# Shaping a nanobody against beta-ketoacyl-ACP reductase

The target is beta-ketoacyl-ACP reductase, a bacterial enzyme of fatty acid synthesis, and the sequence used may be only part of it. The site is the face of a helix and the glycine-rich loop leading out of it.

Target sequence: MKMNGKVAIVTGGARGIGAAASKVLGQRGARVIVNYLNNKDAAETVVTEIKAFGGDAAAFQADVRDDVVCGR

Starting nanobody, of 117 residues: EVQLVESGGGLVQPGGSLRLSCAASGGTFSDSVMGWFRQAPGKEREFVAAIDLSKGSAAYADSVKGRFTISADNSKNTAYLQMNSLKPEDTAVYYCAKYRSFNNFDWGQGTLVTVSS

The two are predicted to dock like this:
Amino acid sequence: MKMNGKVAIVTGGARGIGAAASKVLGQRGARVIVNYLNNKDAAETVVTEIKAFGGDAAAFQADVRDDVVCGR
Amino acid sequence: EVQLVESGGGLVQPGGSLRLSCAASGGTFSDSVMGWFRQAPGKEREFVAAIDLSKGSAAYADSVKGRFTISADNSKNTAYLQMNSLKPEDTAVYYCAKYRSFNNFDWGQGTLVTVSS
């Protein structure tokens, strides 16, 4: 299944199941927002890996229960 | 478009070390991701390591964590792969690549690393 330019926001995307989901979505063509609260280094590492596999990604710090974070 | 030239490959004994270099020319080096990939005979090309040139964040394949270190020197437009504790399984042609956009990379021509007694 291809995501071709769709934006996916992954809560907890810097670790565990969220990091795995972020990588898969990126490989399928999604633009991935890797959300993190405290672990910037882990999030940036996931972003780097997604780009290395050809995807597009960025890290974004926010508490995901904050309405301002939910967009697009 | 960036031109990439790998160097530093060769024959090394198990347990040995090599340092690969990837020199970039013809474009902007910083603000992107560079990576190393490898392809052993009869196998698909696999990810080894990548580094974000502006943020310094690095990612590694599980099979090389703790043994390989990726780094970059933006003043020399060069990325490096320090390979320690080499194993016969590390034998492959190593390619560097620079991310441009979704599914669009600049690729080097590759450098052969052989780990053998």
């Amino acid at each position: 299944m291809k995501m071709n330019g769709k934006v996916a926001i992954v809560t907890g995307g810097a670790r565990g199941i969220g990091a795995a989901a972020s990588k898969v979505l990126g490989q399928r063509g999604a633009r991935v927002i890797v959300n993190y609260l405290n672990n910037k280094d882990a999030a940036e590492t996931v972003v780097t890996e997604i780009k290395a596999f050809g995807g597009d990604a960025a890290a974004f710090q926010a508490d995901v229960r904050d309405d301002v974070v939910c967009g697009r | 478009e960036v031109q990439l030239v790998e160097s530093g490959g060769g024959l090394v004994q198990p347990g040995g070390s090599l340092r690969l270099s990837c020199a970039a020319s013809g474009g902007t080096f910083s603000d992107s991701v560079m990576g190393w990939f490898r392809q052993a005979p009869g196998k698909e090309r696999e990810f080894v390591a990548a580094i974000d040139l502006s943020k310094g964040s690095a990612a590694y394949a599980d099979s090389v964590k703790g043994r390989f270190t990726i780094s970059a020197d933006n003043s020399k437009n060069t990325a490096y792969l320090q390979m320690n504790s080499l194993k016969p399984e590390d034998t492959a042609v190593y390619y560097c690549a620079k991310y441009r956009s979704f599914n669009n990379f600049d690729w080097g021509q590759g450098t052969l690393v052989t780990v053998s007694s």

Numbering runs sequentially along each chain rather than following an antibody scheme, and every mutation is in the binder. All structures are predicted, and each binding outcome is computed from them, not measured. Each candidate is built on the working design, the best one so far, and compared with it.

## CDR2 and CDR3 on the helix and loop

The first candidate combines p.Ser57Asn, p.Ala58Gln and p.Tyr99Phe. Ser57 rests against target Glu44, and Ala58 grazes target Thr45. Tyr99 packs against the target's Lys51, Gly54 and Gly55, hydrogen-bonding to the Gly55 backbone. Is predicted affinity enhanced?

Result: No, diminished. No reliable binding pose emerges. Losing the tyrosine hydroxyl may matter, but the three mutations cannot be separated.

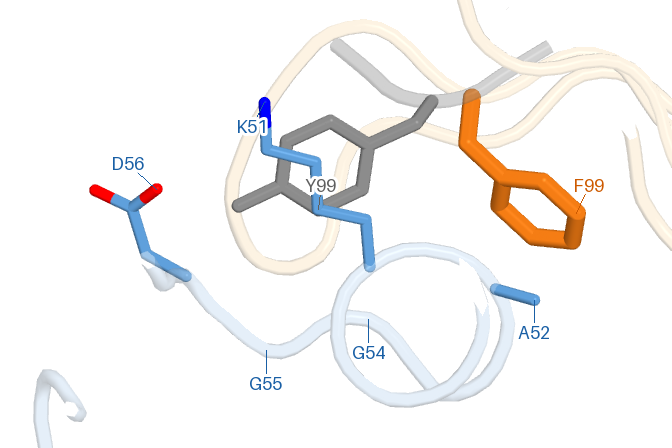
Mutation p.Tyr99Phe near target Lys51, Gly54 and Gly55, with the old side chain gray, the new one orange and target residues blue. In every panel, a dashed line is a polar contact in that particular model; some don't hold up in repeat predictions, and the text doesn't count them.

In CDR3, Asn103 makes a backbone-to-backbone hydrogen bond with target Gly54. What does p.Asn103Phe do to predicted affinity?

Result: It lowers it, and the binder's placement becomes uncertain. Perhaps the loop, with its present neighbours, cannot seat a ring here.

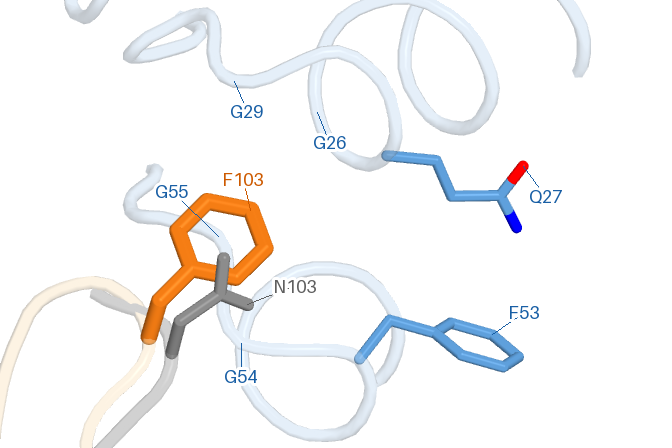
Mutation p.Asn103Phe near target Phe53, Gly54 and Gly55.

Take p.Ile51Val, p.Ala58Phe and p.Tyr99Trp together. Ile51 and Ala58 only brush the target's Thr48 and Thr45, respectively, while Tyr99 bonds to target Gly55. The claim is that this candidate is a better predicted binder. Do you agree?

Result: Disagree; it is predicted to bind worse, with no dependable pose. The two larger rings may crowd the interface, though neither is tested alone.

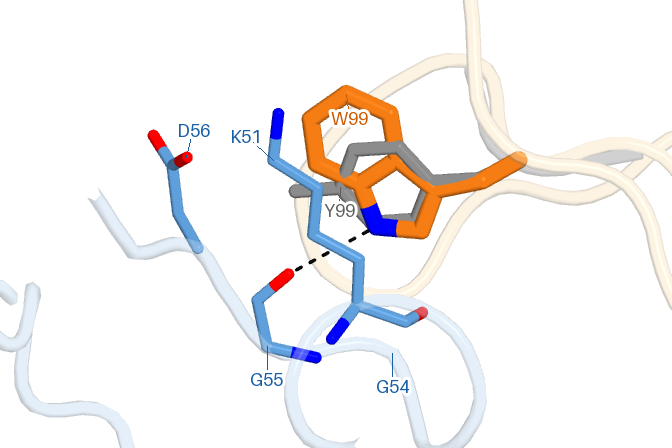
Mutation p.Tyr99Trp near target Lys51, Gly55 and Asp56.

Say we introduce p.Ala50Val, p.Ser101Gly and p.Phe102Gly. Ala50 lightly touches target Thr48 and Ala52, Ser101 skims target Gly54, and Phe102 lies against target Gly29 and Gly55. Gain, loss or no real change?

Result: A predicted loss, and the complex is poorly defined. Adjacent glycines remove a packing ring and probably loosen CDR3, while valine may be cramped.

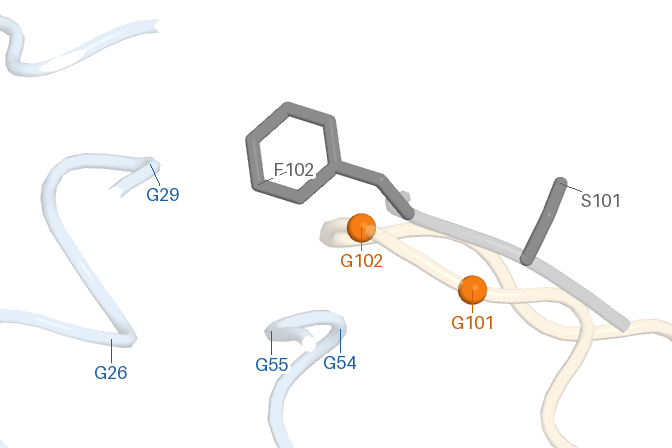
Mutations p.Phe102Gly and p.Ser101Gly, laid onto the earlier design's pose near target Gly29, Gly54 and Gly55.

Now p.Ser101Leu alone replaces the serine that skims target Gly54. How should this candidate rank against the working design?

Result: Below it in predicted binding, without a trustworthy pose. So light a contact explains little, although a small polar residue may suit the loop's shape.

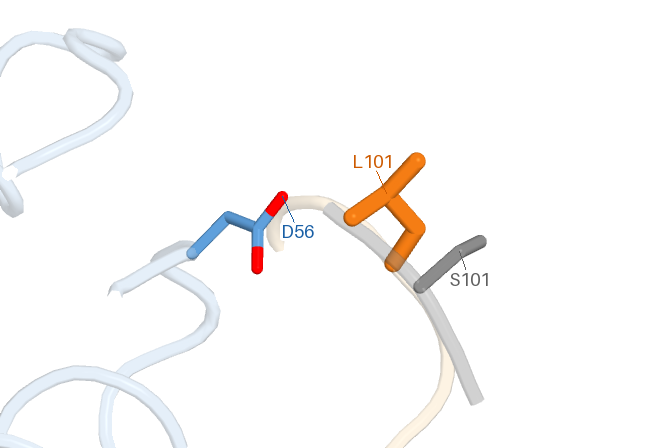
Mutation p.Ser101Leu near target Asp56.

Mutation p.Asn103Ala trims the residue whose backbone bonds to target Gly54. Is it true that binding would be unaffected?

Result: No, predicted binding drops and the pose is unresolved. Alanine can make the same backbone bond, so that contact does not explain the loss.

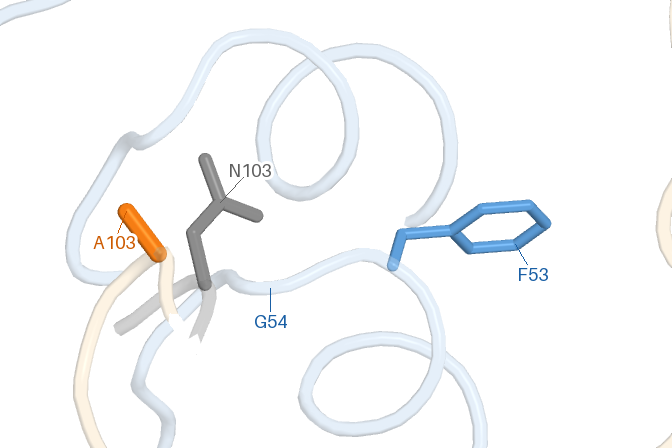
Mutation p.Asn103Ala near target Phe53 and Gly54.

## CDR3 around target Gly54

Consider p.Ala50Gly, p.Tyr99Arg and p.Asn103Phe. Ala50 just reaches target Thr48 and Ala52, Tyr99 covers target Lys51, Gly54 and Gly55, and Asn103 bonds to the target's Gly54 backbone. Does this candidate show enhanced affinity?

Result: Yes, predicted affinity is enhanced, and this becomes the working design. Arg99 hydrogen-bonds to the backbones of target Lys51 and Gly55 and forms a salt bridge with target Asp56, despite the like charge of Lys51 nearby. Phe103 keeps the backbone bond and adds packing on target Phe53, Gly54 and Gly55, while Gly50 remains a faint contact. The binder's Phe37 and Ser57 lose packing contacts as Val33 and Ala59 gain some.

No single mutation can take the credit. Since p.Asn103Phe alone was unfavorable, its effect seems to depend on its company.

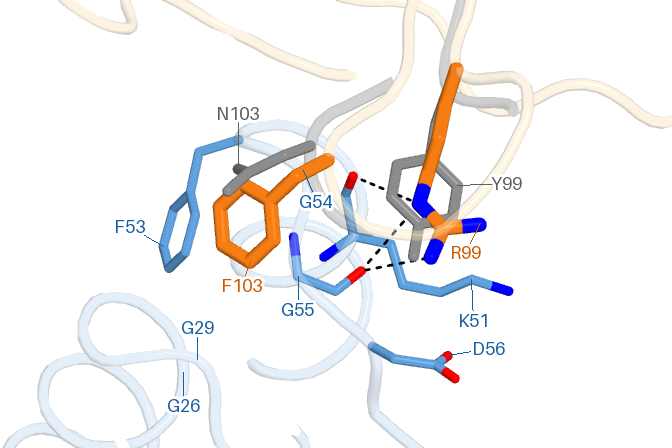
Mutations p.Tyr99Arg and p.Asn103Phe near target Lys51, Phe53, Gly54, Gly55 and Asp56.

Binder Phe105 now packs against target Ala52, Phe53 and Gly54. What does p.Phe105Leu do to affinity?

Result: It raises predicted affinity and is carried forward. Leucine keeps the target's Phe53 and Gly54 but releases Ala52. Binder Ala58 and Ala59 engage target Thr45, and Phe103 reaches target Gly29, while framework Phe47 leaves target Ala52 and Phe53. A like-charge approach between binder Lys65 and target Lys23 also disappears. The smaller side chain plausibly lets the whole binder settle differently.

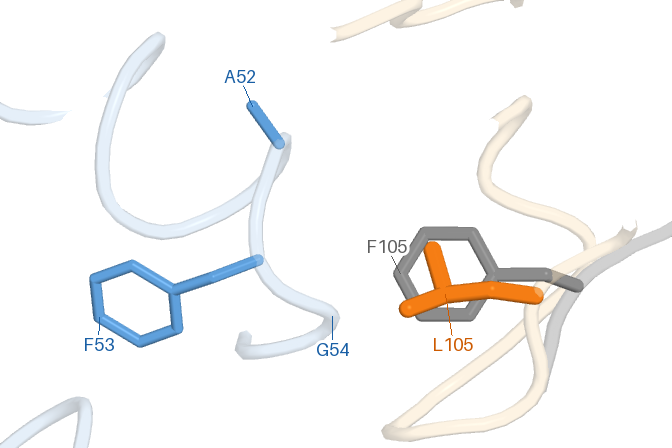
Mutation p.Phe105Leu near target Ala52, Phe53 and Gly54.

Next come p.Val33Ile, p.Phe102Tyr and p.Asn104Gln. Val33 sits on target Lys51 and Ala52, Phe102 spans target Gly5, Gly29, Arg31, Gly55 and Asp56, and Asn104 has no lasting contact. Would you agree that this candidate binds better?

Result: Disagree; predicted binding is about equal, so the working design stays. Tyr102 adds hydrogen bonds to the backbones of target Gly5 and Gly29, but binder Ala58 loses its bond to target Thr45. Ile33 keeps valine's partners, and Gln104 stays out of contact. New hydrogen bonds need not bring a net gain.

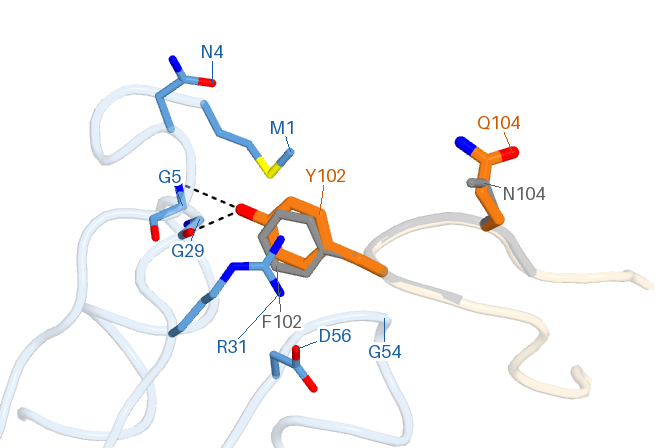
Mutations p.Phe102Tyr and p.Asn104Gln, with target Gly5, Gly29, Arg31 and Asp56.

## The helix face and the flanks of CDR3

Suppose we make p.Gly50Val, p.Ser57Gly and p.Ala58Ser. Gly50 lies at the edge of contact with target Thr48 and Ala52, Ser57 hydrogen-bonds to target Thr48, and the Ala58 backbone bonds to target Thr45. Gain, loss or little change?

Result: A large predicted loss, with no credible pose. Glycine removes the hydroxyl at position 57, and valine may push against the helix. Both candidates with Val50 fare worse, but each has other mutations.

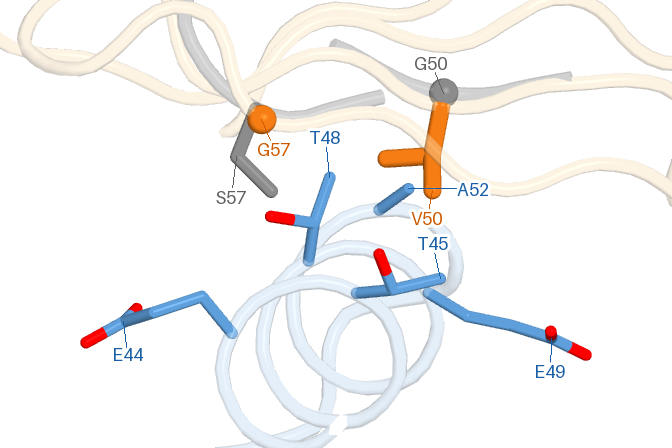
Mutations p.Gly50Val and p.Ser57Gly, laid onto the earlier design's pose near target Glu44, Thr48 and Ala52.

Mutation p.Phe103Asn restores the starting residue. Phe103 currently packs on the target's Met1, Gly29, Phe53, Gly54 and Gly55, besides its backbone bond to Gly54. Where should this candidate rank?

Result: Below the working design in predicted binding. The backbone bond survives, but the packing goes. This isolates the ring's value in the present background, where it probably benefits from lying close against glycines, which have no side chains in the way.

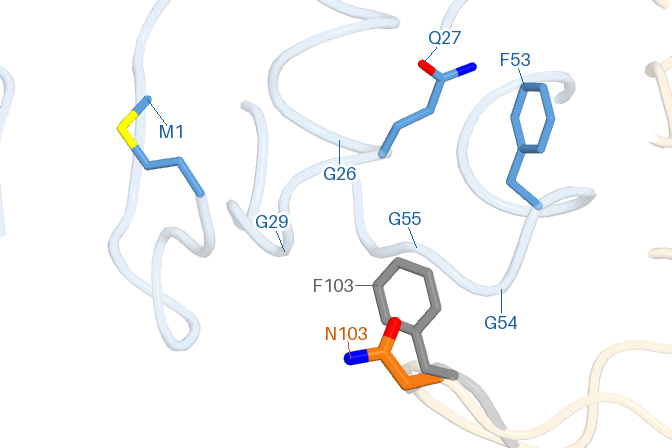
Mutation p.Phe103Asn near target Met1, Gly29, Phe53, Gly54 and Gly55.

On its own, p.Val33Ile lengthens the CDR1 residue touching target Lys51 and Ala52. Would it leave binding unaffected?

Result: Yes, predicted binding is essentially unaffected, and valine stays. Isoleucine touches the same residues, suggesting that its extra carbon fits but adds little.

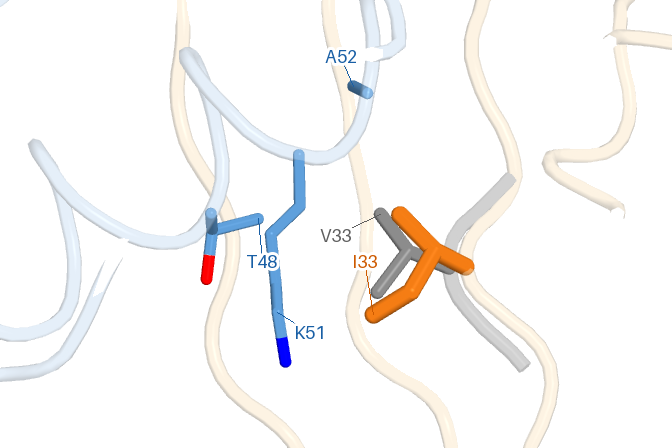
Mutation p.Val33Ile near target Thr48, Lys51 and Ala52.

Binder Asn104 makes no persistent target contact. Does p.Asn104Gln alone enhance affinity?

Result: No, predicted affinity is comparable, and asparagine stays. Glutamine finds no partner either, as might be expected for a similar amide outside the interface.

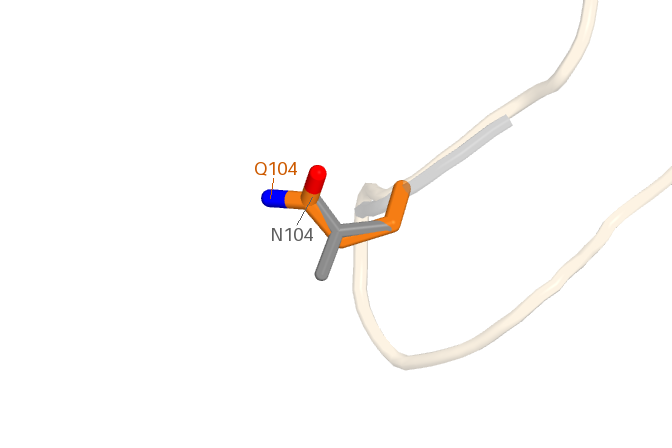
Mutation p.Asn104Gln, with no target residue close enough to draw.

Another candidate joins p.Asp52Tyr, p.Arg99Ser and p.Leu105Pro. Asp52 grazes target Thr48, Arg99 engages target Lys51, Gly55 and Asp56, and Leu105 packs on target Phe53 and Gly54. What happens to affinity?

Result: Predicted affinity falls sharply, and no firm pose remains. Serine is neutral and too short to replace arginine, and proline may distort CDR3, but their shares, and tyrosine's, are unknown.

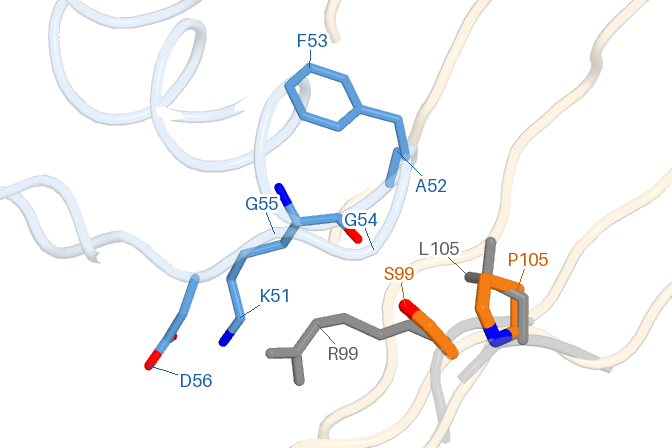
Mutations p.Arg99Ser and p.Leu105Pro, laid onto the earlier design's pose near target Phe53, Gly54, Gly55 and Asp56.

Now combine p.Arg99Ser, p.Ser101Ala and p.Leu105Ile. Arg99 bonds to target Gly55 and Asp56, Ser101 brushes target Gly54, and Leu105 rests on target Phe53 and Gly54. Someone claims this candidate binds better. Agree or disagree?

Result: Disagree; it is predicted to bind far worse and cannot be placed reliably. Arginine's removal is shared with the previous candidate, making it a suspect, though both also alter Leu105.

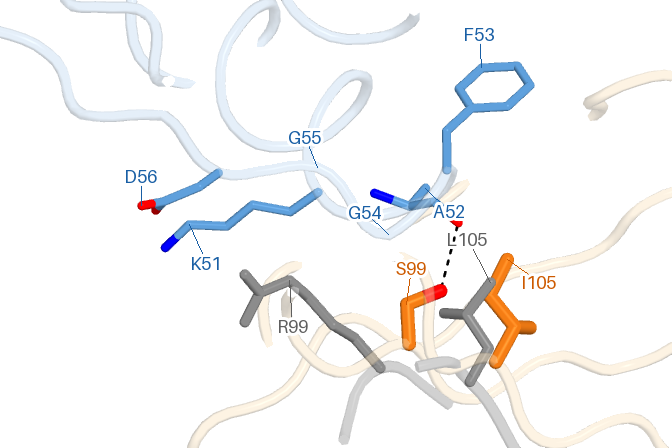
Mutations p.Arg99Ser and p.Leu105Ile near target Lys51, Phe53, Gly54 and Asp56.

## CDR1 and CDR2 beside the helix

Say p.Val33Leu replaces the valine against target Lys51 and Ala52. Gain, loss or no real change?

Result: A large predicted loss, with the pose in doubt. Isoleucine is the same size and is tolerated, so shape is the likely issue: valine and isoleucine branch next to the backbone, whereas leucine branches farther out.

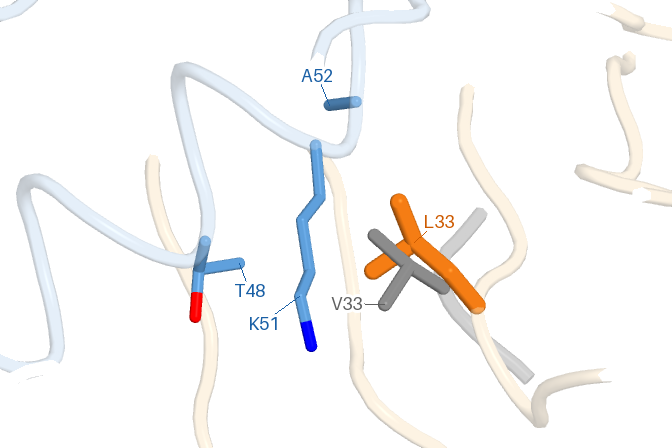
Mutation p.Val33Leu near target Thr48, Lys51 and Ala52.

Mutation p.Val33Trp puts a double ring at that same contact with target Lys51 and Ala52. How should it rank?

Result: Far below the working design in predicted binding, with no convincing pose. Tryptophan lacks the early branch and is probably too bulky for this spot.

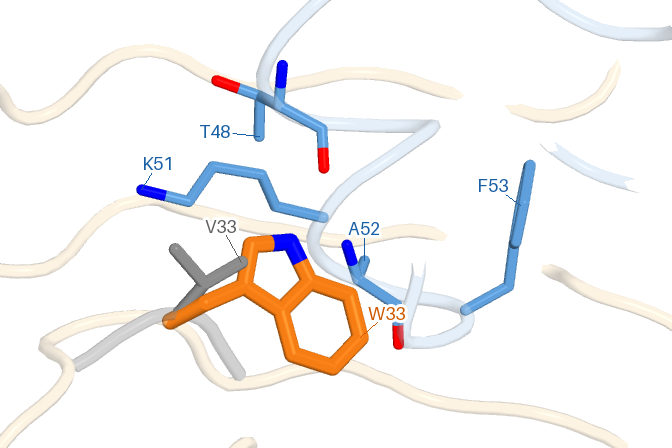
Mutation p.Val33Trp, laid onto the earlier design's pose near target Thr48, Lys51 and Ala52.

Binder Ala59 nestles against target Thr45, Thr48 and Glu49. Is it true that p.Ala59Trp would leave binding unchanged?

Result: No, predicted binding drops steeply and the pose becomes unreliable. A methyl group already reaches the helix, so tryptophan likely has no room.

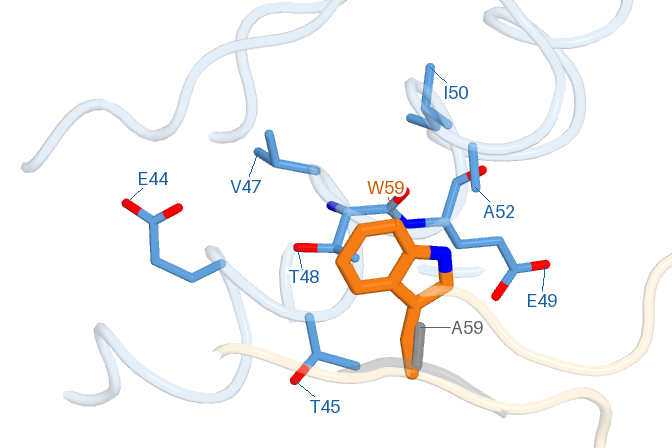
Mutation p.Ala59Trp, laid onto the earlier design's pose near target Thr45, Thr48 and Glu49.

In CDR1, binder Phe29 has no stable contact with the target. Does p.Phe29Ile enhance affinity?

Result: Yes, predicted affinity is enhanced, and the mutation is kept. Isoleucine makes no stable contact either, so contacts do not explain the gain. An effect on the shape of CDR1 is possible.

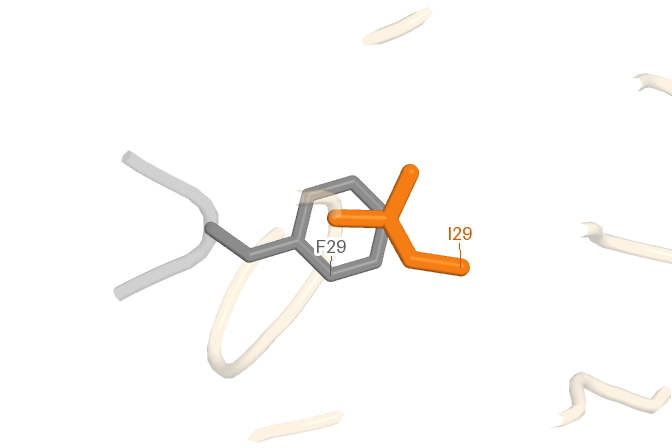
Mutation p.Phe29Ile, with no target residue close enough to draw.

## The whole interface

The best design carries p.Phe29Ile, p.Ala50Gly, p.Tyr99Arg, p.Asn103Phe and p.Phe105Leu. It is predicted to bind far better than the starting nanobody, with a confidently modelled interface.

Final sequence: EVQLVESGGGLVQPGGSLRLSCAASGGTISDSVMGWFRQAPGKEREFVAGIDLSKGSAAYADSVKGRFTISADNSKNTAYLQMNSLKPEDTAVYYCAKRRSFFNLDWGQGTLVTVSS

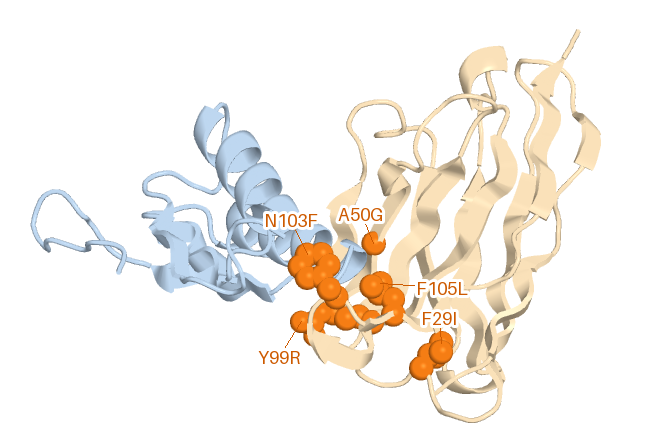
The final complex, with the target pale blue, the binder pale orange and side chains that differ from the start as orange spheres.

At the target's glycine-rich loop, the predictions favor close packing and hydrogen bonds to the backbone. Binder Arg99 reaches the backbones of target Lys51 and Gly55, although its salt bridge to target Asp56 is absent from the final model. Aromatic rings at binder positions 102 and 103 cover target Gly29 and Gly55, with Phe103 favored only alongside the other retained mutations. Leucine is preferred to phenylalanine at 105, against target Phe53 and Gly54.

Along the helix, the predictions favor compact side chains: valine or isoleucine at binder position 33, alanine at 59 and, less certainly, glycine at 50. Polar contacts complete this face, with binder Lys55 pairing with target Glu44 and Ser57 bonding to target Thr48. Away from the interface, isoleucine is favored over phenylalanine at binder position 29, and either amide serves at 104.

The predictions argue against leucine or tryptophan at binder position 33, tryptophan at 59, leucine at 101, and combinations that strip away Arg99 or the ring at 102.